# Reading edits to a minibinder for an anti-sigma factor antagonist

The target is the anti-sigma factor antagonist from Krasilnikovia cinnamomea.

Target sequence: MPDVCPPLHVDVRRTASVTTVVIAGEVDQVTSAEMSKAVAGVLQEDRNSHVVLDLGNVTFLDSSGIRALVICRGDAEQLGIRLEIRPVHDRVRRVLHVCGLEDLFHLPAA

Starting binder: SNYYFENLSEEEKRAVKEIVEKLEEPPNLEETVEEIERIASEGNDPGSYFLYAIVDALREIIAKRNQ

Predicted structure:
Amino acid sequence: MPDVCPPLHVDVRRTASVTTVVIAGEVDQVTSAEMSKAVAGVLQEDRNSHVVLDLGNVTFLDSSGIRALVICRGDAEQLGIRLEIRPVHDRVRRVLHVCGLEDLFHLPAA
Amino acid sequence: SNYYFENLSEEEKRAVKEIVEKLEEPPNLEETVEEIERIASEGNDPGSYFLYAIVDALREIIAKRNQ
């Protein structure tokens, strides 16, 4: 049997004006497609022009996770949807800072 | 010099350009490039190739500034 890698935990929460995609776990080569697919689904279904990606319980993000976030932002941008990240774990924020991504996702100034 | 960039999707190419514009004027660009390259080197996948495209673009800028 093939080994099963740890899944991301994904939850979608909607209000009248904001949809929040809550991600928990580690975003890496194995799991990053789950995150980008979940976000793409919300962007295509949702009437809200404001989507929040909650990464507060994401403790690890590598190059695959970075690419997946960039894809998510590109999808939102094409649809005129504001995609922001809040909250974010300190470890992940540092990676986003190094790669120049903080402003792209509207993170508050540190 | 554009190997990684040319193999990116159009969305990825736009993102690389935007990121490079934000990063090209930091006080310590060489150190920033080295940190991004370290992250990229931890994998061998499309995410790594995306980061290497940023690295290559920033190194071109550094090289032009040293002329």

All structures and binding changes here are computer predictions, not laboratory measurements.

## Mutant 1

Problem: Is A15G, in binder helix 2, predicted to strengthen binding, weaken it or leave it unchanged?

Solution: Strengthen it greatly, so this becomes the running best. Alanine and glycine both only graze target V70. Elsewhere, binder I39 gains contact with target S63, while binder D45 leaves target Q29 and binder S48 loses a hydrogen bond to target S63. Removing the methyl group may let the helices settle differently.

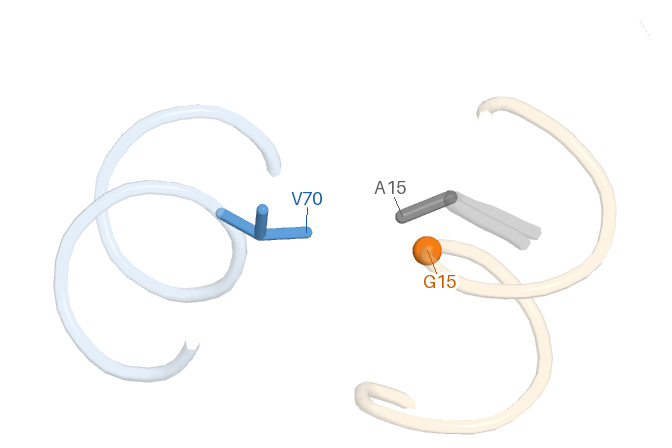
A15G beside target V70, with the old side chain gray, the new one orange and the target blue. In every panel, a dashed line is a polar contact in that particular model; a bond that most other predictions lack is treated as absent in the text.

## Mutant 2

Problem: Do I39L in helix 3 and P46V in helix 4 reduce predicted binding?

Solution: Yes, sharply. Isoleucine rests against target S63, whereas leucine only brushes target S63, V95 and C99. Valine keeps proline's contact with target R67. Looser packing at 39 may contribute, but neither edit is isolated.

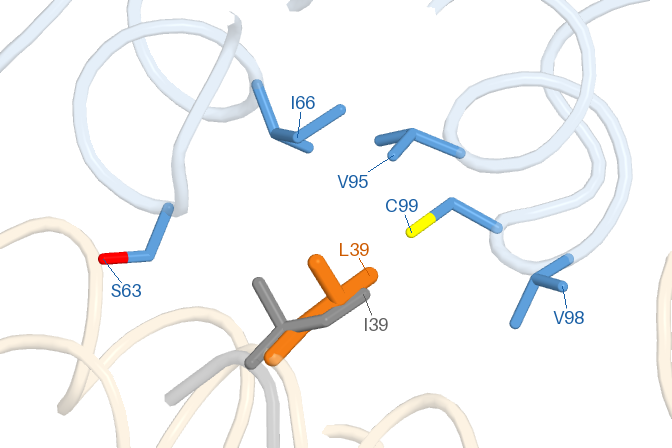
I39L near target S63, V95 and C99.

## Mutant 3

Problem: Is the mutant with P46S, G47L and S48R, in helix 4, predicted to bind better?

Solution: No, far worse, with no reliable placement on the target. In the running best, P46 meets target R67, G47 skims target S63, S64 and R67, and the S48 backbone hydrogen-bonds to target S63. Bulky side chains may crowd this close approach.

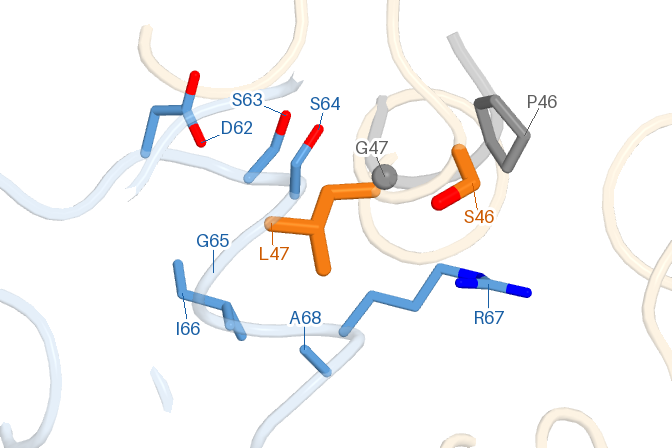
G47L and P46S, overlaid on the earlier pose, near target S63, S64 and R67.

## Mutant 4

Problem: Sort E35M, F50L and L51P, taken together: stronger, weaker or unchanged predicted binding?

Solution: Much weaker, and the binding mode is uncertain. The edits replace E35 against target V98, F50 against target R67 and V70, and L51 against target S63 and I66. Proline could distort helix 4, and leucine offers less surface than phenylalanine.

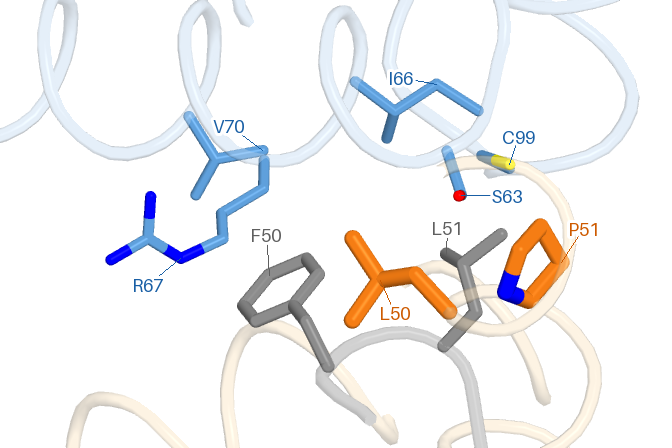
F50L and L51P, overlaid on the earlier pose, near target S63, I66, R67 and V70.

## Mutant 5

Problem: Does E11R, in helix 2, lower predicted binding?

Solution: No, it holds about level, and the edit is not kept. Glutamate has no steady partner, while arginine forms a salt bridge with target D75, as does binder R14. Binder E18 loses contact with target L104. Exposed salt bridges may add little because water competes for the charges.

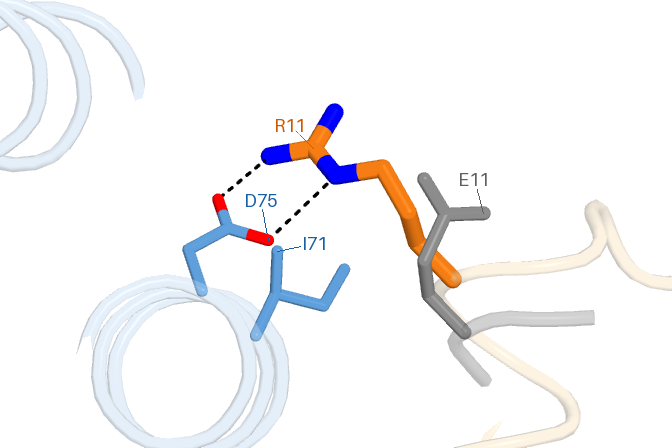
E11R beside target I71 and D75.

## Mutant 6

Problem: Do E12W and I36T make a better predicted binder?

Solution: No, a much poorer one that the model cannot place with confidence. Tryptophan cannot reproduce the E12 salt bridge to target R67, and threonine is smaller and more polar than I36, which lies against target V98. Either change could be responsible.

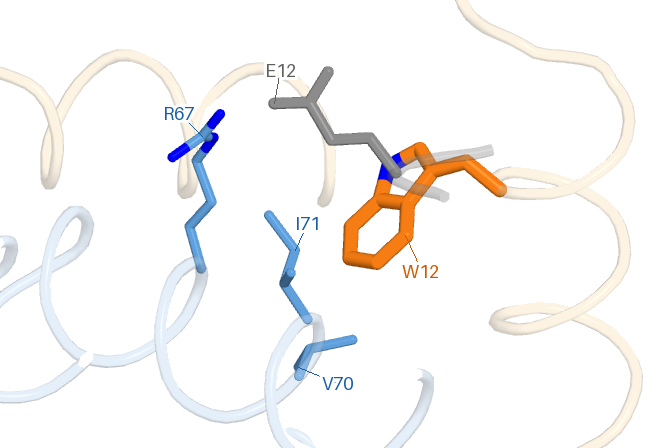
E12W, overlaid on the earlier pose, near target R67, V70 and I71.

## Mutant 7

Problem: With P46A, early in helix 4, is predicted binding stronger, weaker or unchanged?

Solution: Much weaker. Alanine still touches target R67, but binder I39 loses its contact with target S63. In this background, proline's rigidity may help hold the neighboring helices in position.

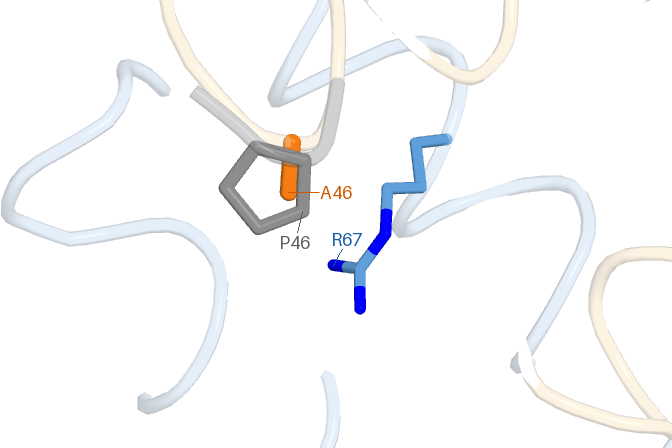
P46A beside target R67.

## Mutant 8

Problem: Do R14H, G47Q and F50W reduce predicted binding?

Solution: Yes, severely, and no dependable docking emerges. R14 only brushes target Q78, but G47 lies near target S63, S64 and R67, and F50 presses against target R67 and V70. Enlarging these two helix 4 residues may overfill the interface.

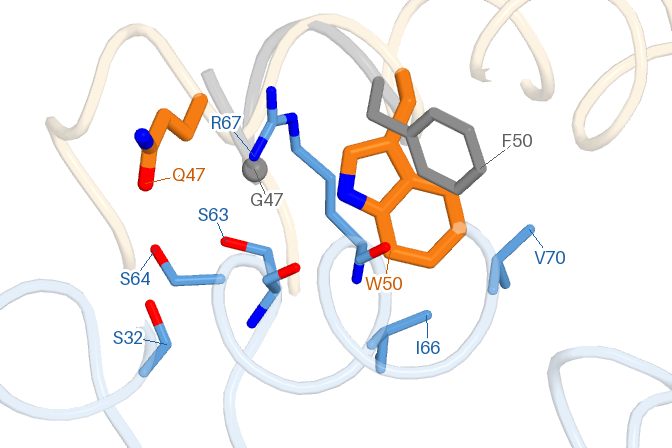
F50W and G47Q, overlaid on the earlier pose, near target S63, S64, R67 and V70.

## Mutant 9

Problem: Is the mutant with S48D and L51K predicted to bind better?

Solution: No, far worse, with its position unresolved. Both edits introduce charge where neutral residues meet the target: S48 at target S63, and L51 at target S63 and I66. Burying those charges is probably costly.

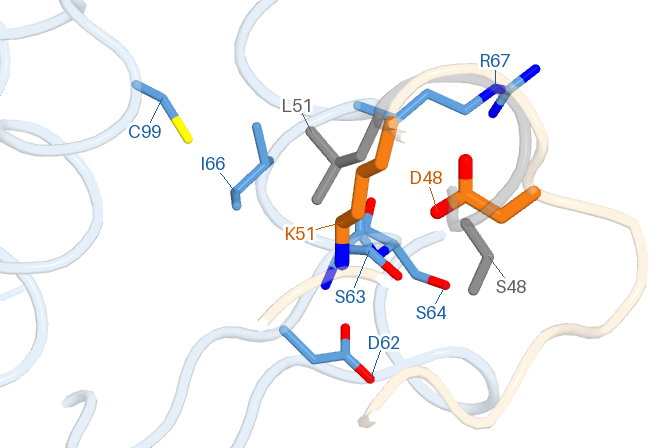
L51K and S48D, overlaid on the earlier pose, near target D62, S63 and I66.

## Mutant 10

Problem: Classify A63K, late in binder helix 4: stronger, weaker or unchanged predicted binding?

Solution: Essentially unchanged, so it is not kept. Neither alanine nor lysine touches the target consistently, which likely explains the tolerance.

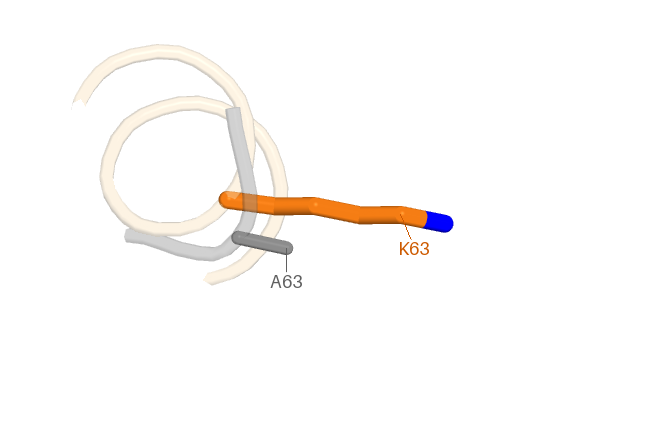
A63K, with no target residue close enough to draw.

## Mutant 11

Problem: Do E18S, E35D and G47A lower predicted binding?

Solution: Yes, greatly, leaving no trustworthy pose. Serine cannot form the E18 salt bridge to target R73, aspartate shortens the side chain touching target V98, and alanine adds a methyl near target S63, S64 and R67. Their separate costs are unknown.

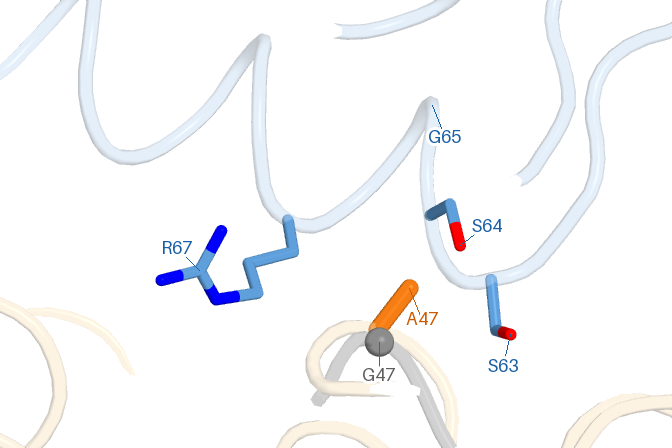
G47A, overlaid on the earlier pose, near target S63, S64 and R67.

## Mutant 12

Problem: Does E12P, in helix 2, give a better predicted binder?

Solution: No, a far worse one with no convincing docking. Proline removes the charge that pairs with target R67 and may also disturb the helix.

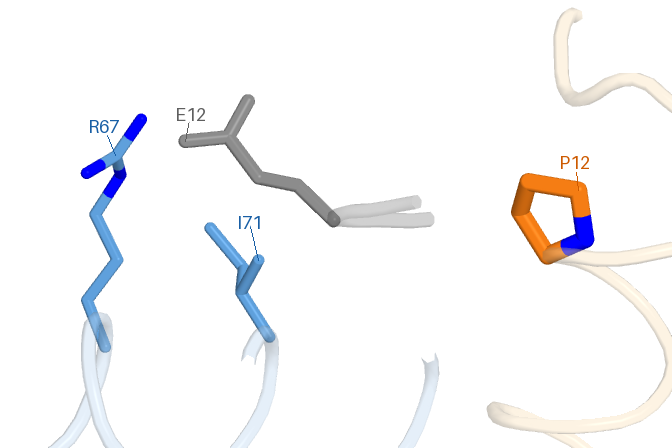
E12P, overlaid on the earlier pose, near target R67 and I71.

## Mutant 13

Problem: Sort K22A in helix 2 plus T32Y in helix 3: stronger, weaker or unchanged predicted binding?

Solution: Stronger, and both edits enter the running best. Position 22 trades a salt bridge with target D103 for contact with target G100. Threonine barely reaches target V98, whereas tyrosine lies against target H97 and V98 and hydrogen-bonds to the histidine. Closer packing plausibly outweighs the lost charge pair, though the credit cannot be divided.

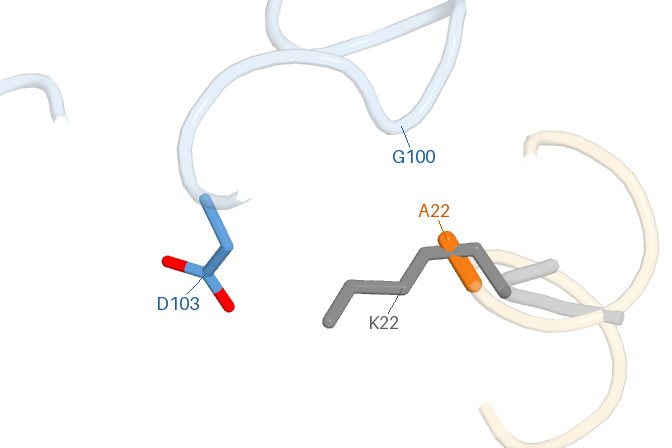
K22A beside target G100 and D103.

## Mutant 14

Problem: Do E11I, E18D and N28D reduce predicted binding?

Solution: No, they increase it, and all three join the running best. Isoleucine removes a negative charge near target D75 and nestles against target I71 and G74. D18 keeps the salt bridge with target R73, remains near the like-charged target E77 and regains contact with target L104. Loop position 28 has no steady contact either way. The helix 2 edits seem the likelier contributors.

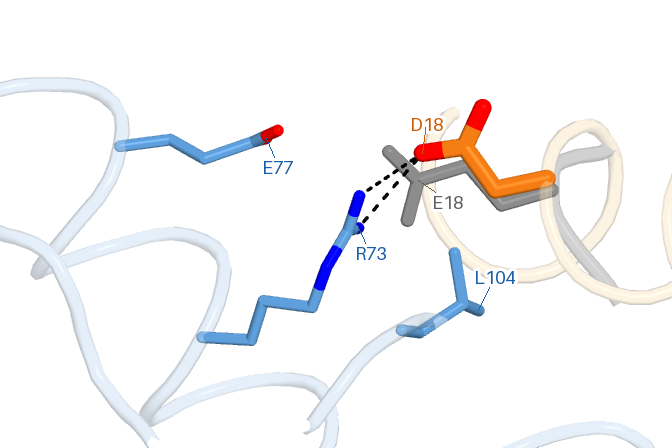
E18D beside target R73, E77 and L104.

## Mutant 15

Problem: Is the mutant with R38Y and A63K predicted to bind better?

Solution: No, about the same, so neither edit is kept. Neither position holds a steady target contact before or after. A salt bridge appears between binder E35 and target R94 without evident benefit.

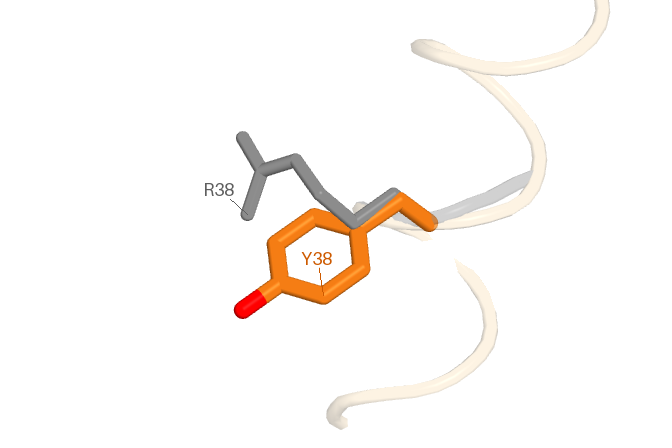
R38Y, with no target residue close enough to draw.

## Mutant 16

Problem: In the present running best, does P46A make predicted binding stronger, weaker or unchanged?

Solution: About unchanged, and proline stays. Alanine again touches target R67, but binder I39 now keeps its contact. The edits gained since mutant 7 may steady the interface enough to make proline dispensable.

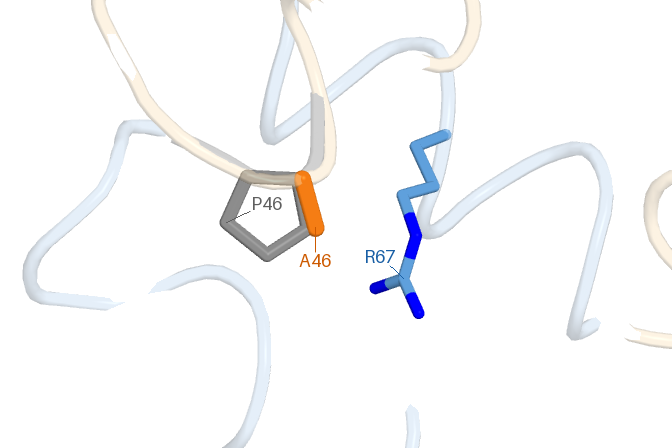
P46A next to target R67.

## Mutant 17

Problem: Do E12D and D45E lower predicted binding?

Solution: Yes, steeply, and the placement becomes uncertain. Both preserve charge, but one shortens the partner of target R67 and the other lengthens the loop residue that hydrogen-bonds to target S64. Reach probably matters at one or both sites.

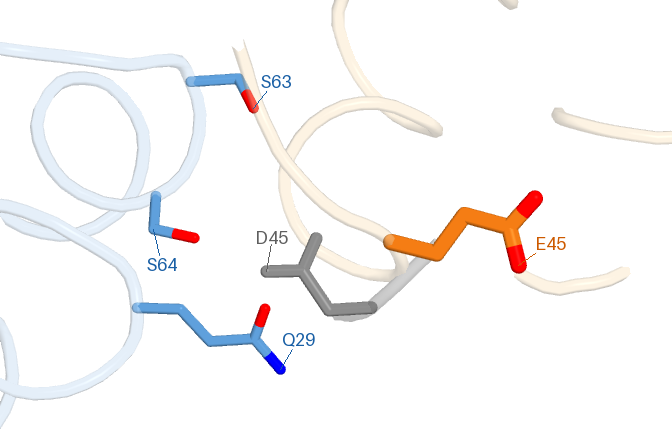
D45E near target Q29, S63 and S64.

## Mutant 18

Problem: Do D18E and I19Q make a better predicted binder?

Solution: No, a much worse one with no reliable pose. Glutamate at 18 pairs with target R73 in earlier designs, so suspicion falls on polar glutamine replacing I19 against the hydrophobic target L101. That edit is not tested alone.

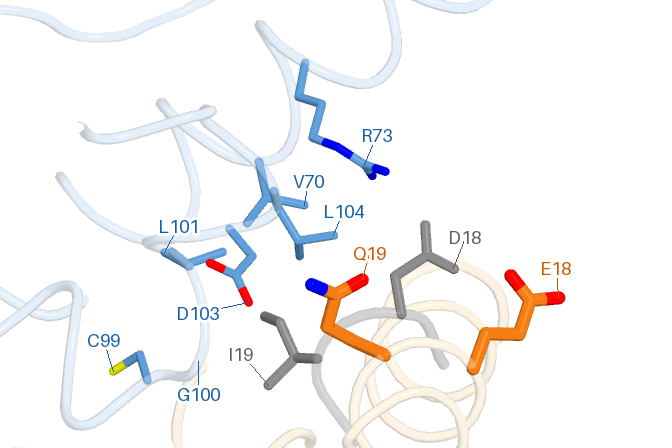
I19Q and D18E, overlaid on the earlier pose, near target R73, L101 and L104.

## What this target wants

The overall best is mutant 14, carrying E11I, A15G, E18D, K22A, N28D and T32Y. It is predicted to bind far better than the starting design, with a confidently modelled interface.

Final binder: SNYYFENLSEIEKRGVKDIVEALEEPPDLEEYVEEIERIASEGNDPGSYFLYAIVDALREIIAKRNQ

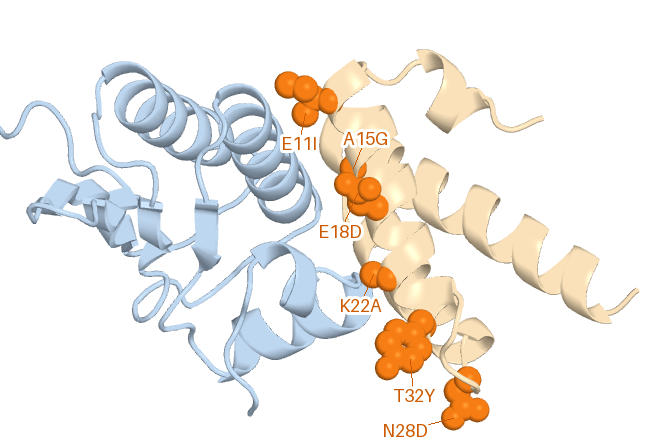
The final complex, with the target pale blue, the binder pale orange and changed side chains as orange spheres.

On binder helix 2, the predictions favor acidic E12 and D18 facing target R67 and R73, hydrophobic I11 and I19 against target I71 and L101, and small G15 and A22 near target V70 and G100. On helix 3, they favor aromatic Y32 at target H97, E35 and I36 against target V98, and I39 against target S63.

Around helix 4, they favor keeping D45 hydrogen-bonded to target S64, small G47 and S48 near target S63, and hydrophobic F50 and L51 against target V70 and I66. Proline is the safer choice at 46, where alanine's effect depends on the background.

They disfavor proline at 12 and, on evidence from combined edits, larger residues at 47, charges at 48 and 51, polar residues at 19 and 36, and changed acidic side-chain lengths at 12 and 45. Extra salt bridges and edits at binder positions 38 and 63 bring no clear predicted gain.